# Side-chain replacements in a minibinder against a DUF4406 domain-containing protein

The target was a DUF4406 domain-containing protein.

Target sequence: MTDKPLLILIAGPYRSGAGGDPRAMAANLARLEAAAWPVFAAGHLPVIGEWVALPVLRSAGAGPTDPLADRVLYPTADRLLAHCDAVLRLPGDSAGADQDVATARRRGLPVYRDPAEIPRRTPQETA

Starting binder sequence: SYRDRILEAFGDEELADRLAEALGDEDDEFGRMFISRMSLLYDEIKELVEELGLSDEAARRVAREFFAIMLEQARRYREILERRRRQ

Predicted complex (target, then binder):
């Protein structure tokens, strides 16, 4: 329980299980983004690695199925996580999300599996 | 002001205007955390972009897109809090 807002990395499948299908990857991203709402509702700030990595890939003239994608997606998540206070791990097979969880646990950070587990922060109101 | 702090940190007037508008006028713990953490993440974006041989302009474009997403989420959060206070 904390009265401070937390920065929480939402980790889960993006490319995993999509078979290179842009629509399947978009659906995975939408599921990651849908989890951002409960994080905000608990009073915290969510981040998703793809919010940074995809613009980076586009700037390099590449997409998520390009050979370059592994060299962008994984380091991006790692760099963001260095500044996060917790991880929310959504269901589904993902080597990248498993790596994020492992890193978080090595640093002693909480790993939540359900948004309901996230400690609620009540923003202060003037009495 | 948030605008002045954002402009100082990022050196981008368009970004500073948009972030300040979304965060509003109240100096609260959430807004302070947002600016502080986004400044650190901006440094990470610059390093990542540099390692890939991309330009500083690319780093600014990436940061603008990322922060725009974050600000939309922050705006929705503030709307929820306002509704809860009225109930």
């Amino acid at each position: 329980m904390t009265d401070k807002p937390l920065l929480i990395l939402i980790a889960g499948p993006y490319r995993s299980g999509a078979g290179g299908d842009p629509r399947a990857m978009a659906a995975n991203l939408a599921r990651l983004e849908a989890a951002a709402w409960p994080v905000f509702a608990a009073g915290h700030l969510p981040v998703i690695g793809e919010w940074v990595a995809l613009p980076v890939l586009r700037s390099a003239g590449a997409g998520p199925t390009d050979p370059l994608a592994d060299r962008v997606l994984y380091p991006t998540a790692d760099r963001l996580l260095a500044h996060c206070d917790a991880v929310l791990r959504l269901p589904g097979d993902s080597a990248g999300a498993d790596q994020d969880v492992a890193t978080a646990r090595r640093r002693g950070l909480p790993v939540y599996r359900d948004p309901a587990e996230i400690p609620r922060r009540t923003p202060q109101e003037t009495a | 002001s948030y605008r002045d702090r954002i402009l100082e940190a990022f050196g981008d007037e368009e970004l500073a205007d948009r972030l300040a508008e979304a965060l509003g006028d109240e100096d609260d713990e959430f807004g302070r955390m947002f600016i502080s953490r986004m400044s650190l993440l901006y440094d990470e974006i610059k390093e990542l972009v540099e390692e890939l041989g991309l330009s500083d302009e690319a780093a600014r474009r990436v940061a603008r897109e990322f922060f725009a997403i974050m600000l939309e989420q922050a705006r929705r959060y503030r709307e929820i809090l306002e509704r809860r206070r009225r109930q």

All structures and outcomes reported here were computed, and remain predictions without experimental confirmation.

## Binder helix 3 and the target's strands and loops

In the first trial, F30S + R84Q was predicted to weaken binding relative to the starting design, which remained the baseline. Binder Phe30, in helix 3, had packed against target Phe40 and Leu45. Serine offered a hydrogen bond to target Arg121 instead, while binder Glu29 lost its salt bridge to that residue. In helix 4, Gln84 removed a like-charge approach to target Arg120 but made no stable contact. The lost hydrophobic packing was the likelier cost.

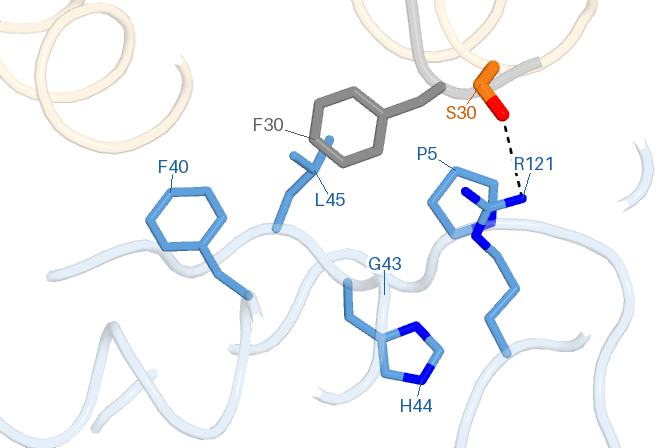
F30S near target Phe40, Leu45 and Arg121, with the old side chain in gray, the new one in orange and target residues in blue. Dashes in these pictures mark polar contacts in a single prediction; some don't hold up in repeat predictions, and the text doesn't count them.

R37Y + E44Y, both in helix 3, scored far below the baseline, and the pose shifted. Binder Arg37 gave up target Leu7, His83 and a salt bridge to Asp85, its replacement lying against target Leu45, Pro46 and Trp51. Binder Tyr44 retained a hydrogen bond to target His83 but lacked the glutamate's salt bridge to Arg79. The new aromatic contacts apparently could not make up for the lost charge pairs.

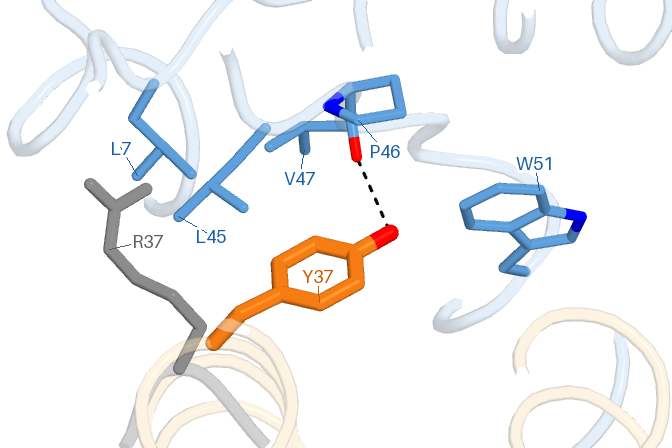
R37Y near target Leu7, Leu45, Pro46 and Trp51, with the old binder superimposed on the new pose.

I45A was expected to reduce affinity. Binder Ile45, in helix 3, had rested on target Val52, which alanine scarcely reached. Binder Phe66 also lost target Val47 and Trp51, suggesting that the isoleucine supported a larger hydrophobic cluster.

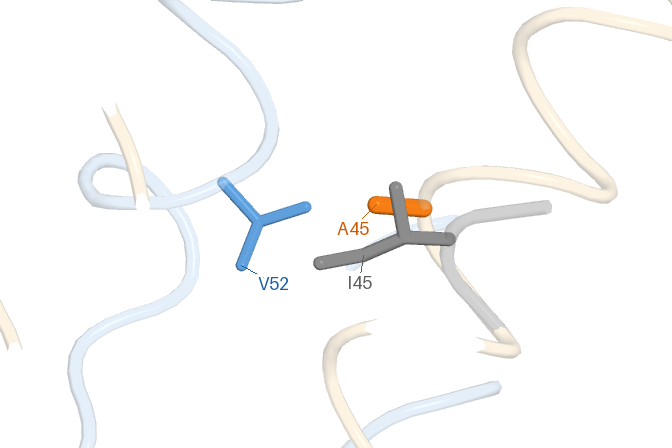
I45A opposite target Val52.

F30M + E65D left predicted binding essentially unchanged and was not retained. Binder Met30 settled against target Pro5, Gly43 and His44, while Asp65, in helix 4, preserved the packing on target Pro55 and the salt bridge to Arg58. Keeping each side chain's chemical character seemed sufficient.

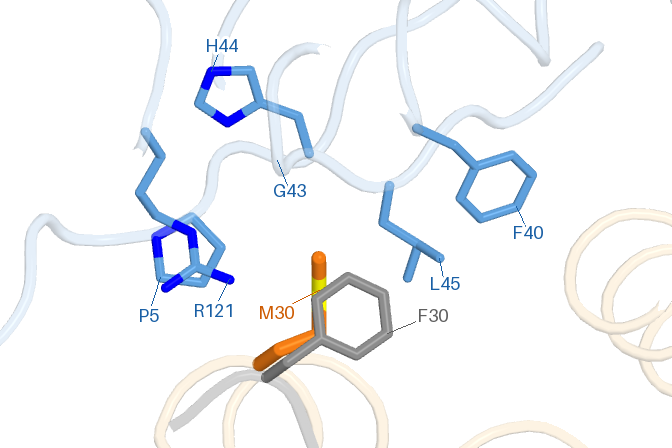
F30M among target Pro5, Phe40, Gly43, His44 and Leu45.

M33F + Y77A was predicted to strengthen binding and became the baseline. Binder Phe33, in helix 3, kept the methionine's contacts with target Pro5 and Leu45 and added the strand residues Leu6 and Leu7. In helix 4, Ala77 packed on target Trp37 and Phe40, where tyrosine had met Phe40 and Gly43. Either broader coverage of the strand or a closer fit of helix 4 may have outweighed the loss of binder Arg37's bonds to target His83 and Asp85.

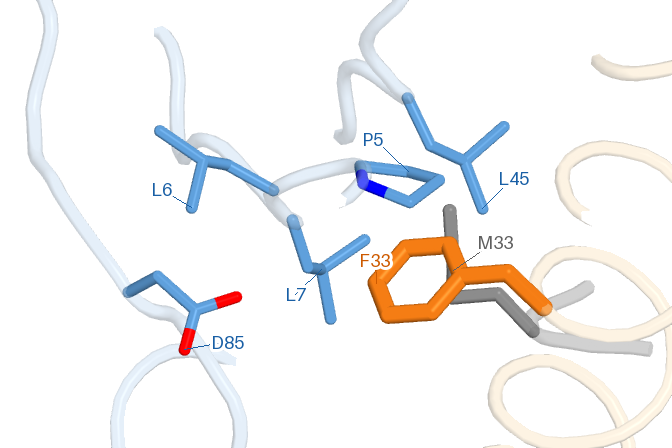
M33F beside target Pro5, Leu6, Leu7 and Leu45.

## The interface around target Val52, Val56 and Arg79

I45V + A58G scored below the new baseline. Binder Val45 still touched target Val52, but binder Phe66 again lost target Val47. Position 58, in helix 4, only grazed target Ser59 as either residue. The shorter valine may have loosened the cluster, although glycine could also have destabilized its helix.

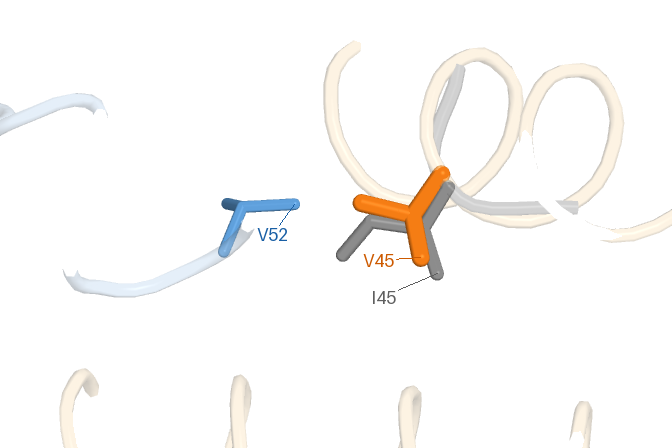
I45V beside target Val52.

Binding was also predicted to weaken with V49K. Binder Val49, in helix 3, had only brushed target Val56, and lysine found no lasting partner. Nearby, binder Glu47, Leu48 and Leu52 lost target Arg79, Thr76 and Val72, respectively, so the long, charged side chain probably disturbed its neighbours.

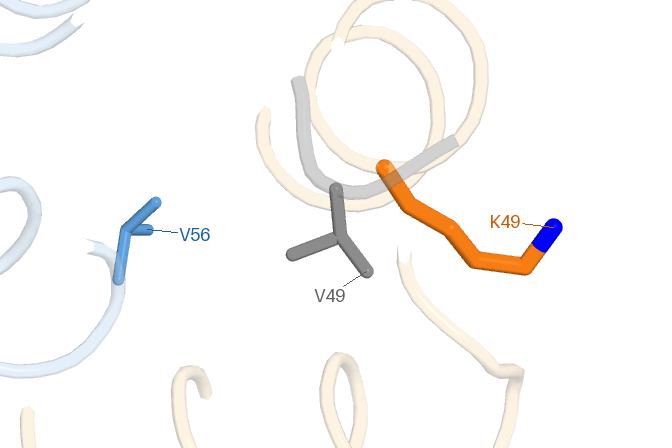
V49K near target Val56.

E44Y + V62I was expected to reduce affinity sharply. Binder Tyr44 hydrogen-bonded to target Thr76, abandoning His83 and the salt bridge to Arg79, and binder Glu51 lost its own bridge to that arginine. Ile62, in helix 4, added target Ser59 to the valine's contacts with Pro55 and Val56. E44Y had now featured in two large losses, which implicated it without isolating it.

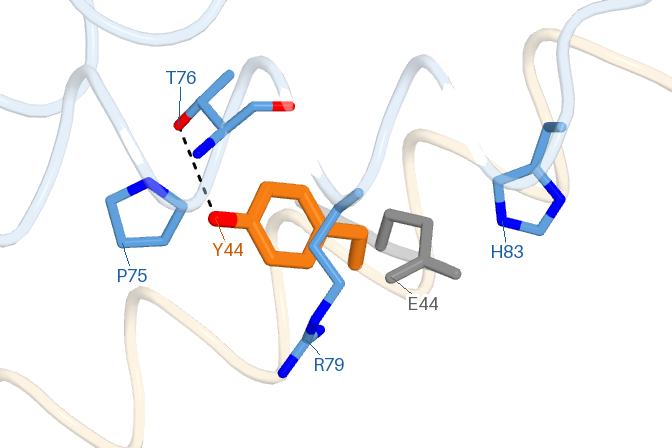
E44Y near target Thr76, Arg79 and His83.

## Helix 3 and the neighbouring face of helix 4

F30L + F33Y scored about level with the baseline and was set aside. Binder Leu30 packed on target Pro5 and Leu45, whereas phenylalanine had covered Pro5, Phe40, Gly43 and His44. Binder Tyr33 exchanged packing on target Leu7 for hydrogen bonds to its backbone and to Asp85. These bonds may merely have repaid the cost of desolvating a hydroxyl group.

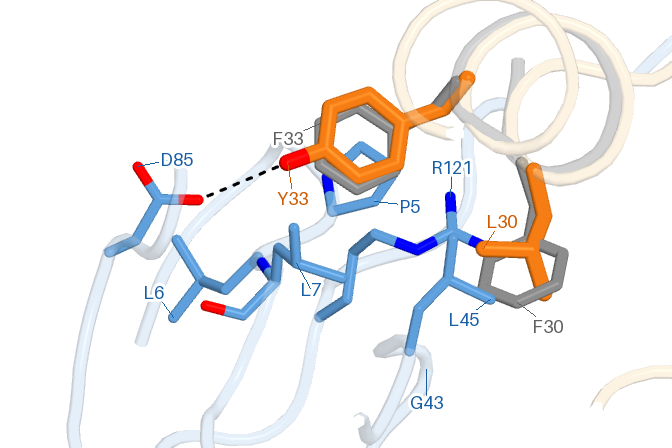
F33Y and F30L near target Pro5, Leu6, Leu7, Leu45 and Asp85.

F34N + L41I was expected to enhance affinity, and both replacements were carried forward. Binder Asn34 touched target Leu45 as phenylalanine had, while Ile41 kept target Leu80 but released His83. Binder Glu47 went from a salt bridge with target Arg79 to simple packing. These contacts did not explain the gain.

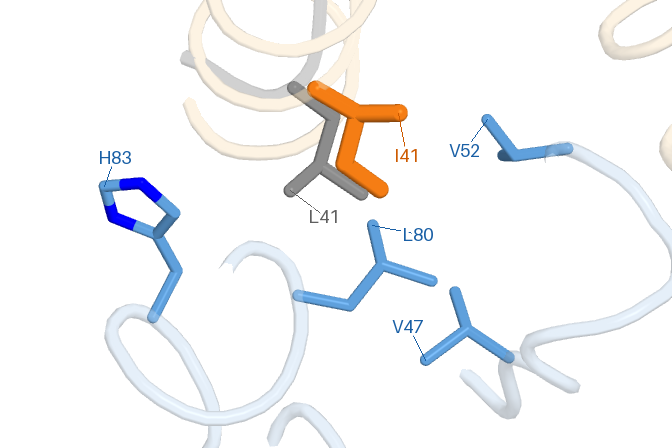
L41I among target Val47, Val52, Leu80 and His83.

V49S scored above that design and succeeded it as the baseline. Like lysine, serine made no stable contact with the target. Here, however, binder Glu47 recovered its salt bridge to target Arg79, and binder Leu48 moved from target Pro75 and Thr76 onto Val56. The benefit was presumably indirect, a small side chain giving its neighbours room that lysine had not.

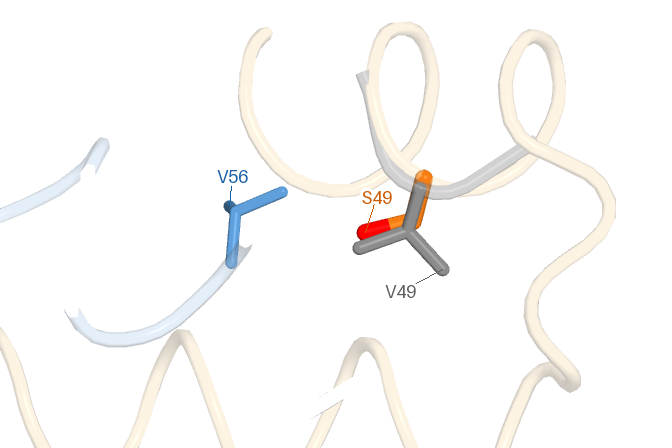
V49S near target Val56.

V62A had no appreciable effect on predicted affinity and was not kept. Binder Ala62 still packed on target Pro55 and Val56. Its backbone and that of binder Ala58 gained hydrogen bonds to target Ser59, while binder Leu54 lost that contact. A closer approach may have offset the smaller side chain.

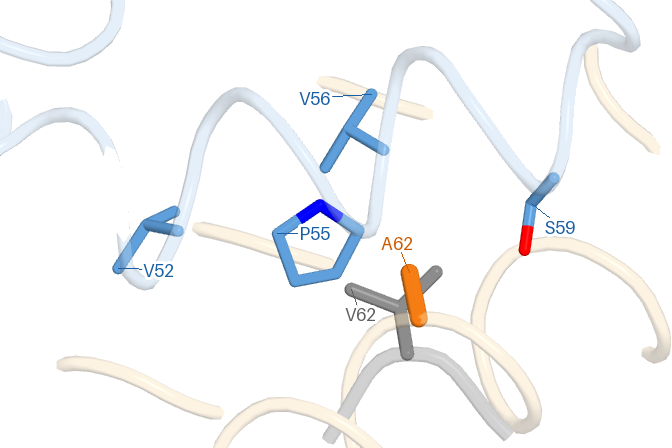
V62A near target Pro55, Val56 and Ser59.

I41Y was predicted to weaken binding severely. Binder Ile41 had packed on target Leu80, but with tyrosine no reliable pose emerged. A site that accepted leucine and isoleucine probably lacked room for a large ring with a polar tip.

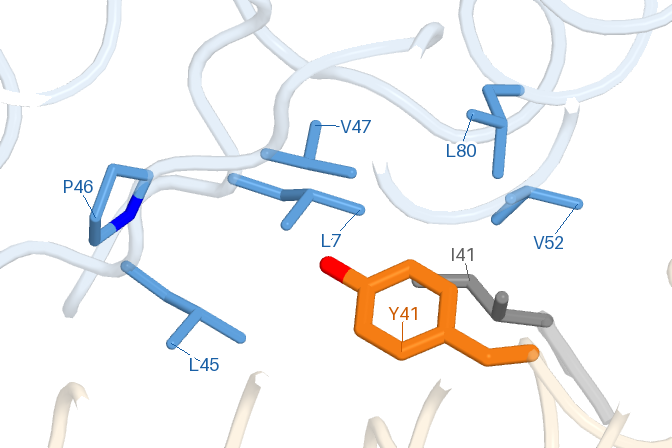
I41Y near target Leu7, Leu45, Val47 and Leu80.

## The interface around target Trp37, Trp51 and His83

L40E + I80A scored far below the baseline. In helix 3, Glu40 kept the leucine's contact with target His83 and added a hydrogen bond. In helix 4, Ala80 still touched target Trp37, but binder Leu81 lost that tryptophan, and binder Leu23 lost target Phe40. Reduced cover of these aromatic residues was a plausible cause, though the new charge could have contributed.

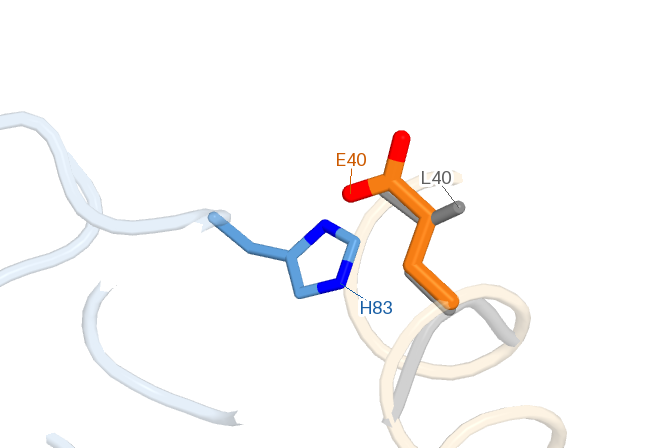
L40E beside target His83.

A large fall in affinity was expected from M70A alone. Binder Met70 had extended from helix 4 to target Leu45 and Trp51, whereas alanine made only glancing contact with Phe40. Binder Leu23 again lost target Phe40. The truncation probably left a cavity in the hydrophobic centre of the interface.

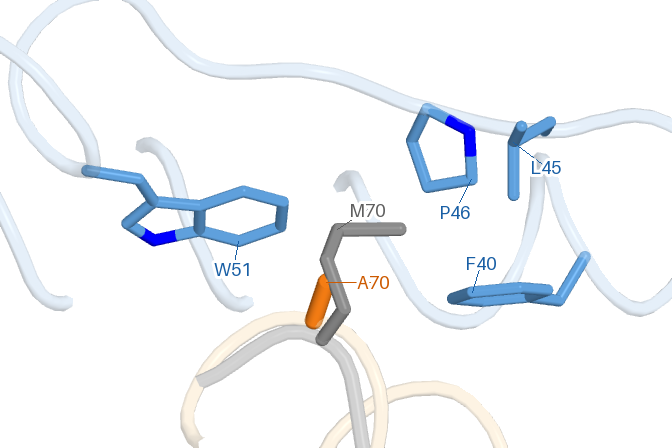
M70A among target Phe40, Leu45, Pro46 and Trp51.

E65D + I80A was likewise predicted to weaken binding greatly. Binder Asp65 maintained the contacts with target Pro55 and Arg58, but Ala80 no longer held target Trp37, and binder Leu81 lost both Trp37 and Ala41. Because E65D had appeared in a neutral pair and I80A in another large loss, the missing isoleucine was the more likely cause.

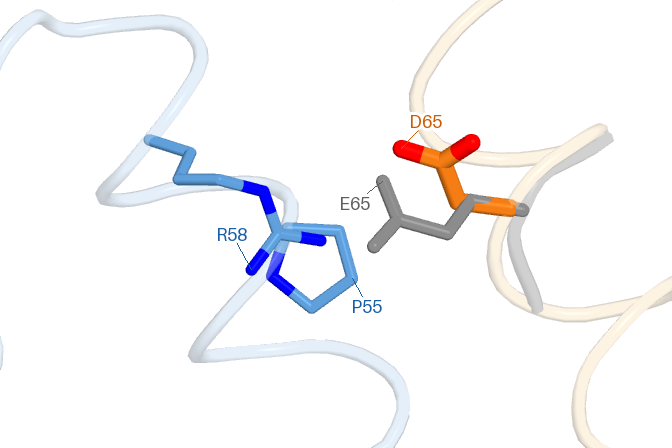
E65D beside target Pro55 and Arg58.

## The interface as a whole

The best design combined M33F, F34N, L41I, V49S and Y77A. It scored far above the starting binder, and its interface was predicted with confidence.

Final binder sequence: SYRDRILEAFGDEELADRLAEALGDEDDEFGRFNISRMSLIYDEIKELSEELGLSDEAARRVAREFFAIMLEQARRAREILERRRRQ

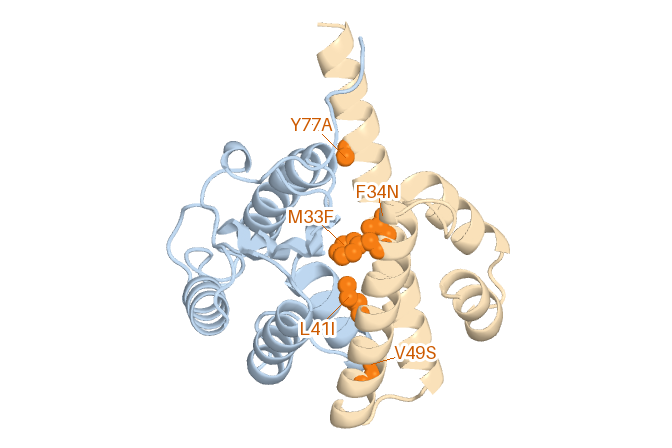
The final complex, with the target in pale blue, the binder in pale orange and side chains that differ from the start as orange spheres.

The predictions favored well-fitted hydrophobic side chains on binder helices 3 and 4: Met70 against target Leu45 and Trp51, Ile45 against Val52 with binder Phe66 alongside, and aliphatic Ile41 against Leu80. At the ends of the interface, they favored an aromatic binder residue 33 over target Pro5 and Leu6, and binder Ile80 on target Trp37. Binder position 30 tolerated several large nonpolar residues, while small Ser49 and, as part of a pair, Ala77 were preferred. Acidic binder residues suited the target's arginines, particularly Glu44, Glu47 and Glu51 around Arg79.

The replacements to avoid, on these predictions, were alanine at binder positions 45 and 70, tyrosine at 41 and lysine at 49. Tyrosine at 44, alanine at 80 and serine at 30 were also suspect, although each was tested only in combination.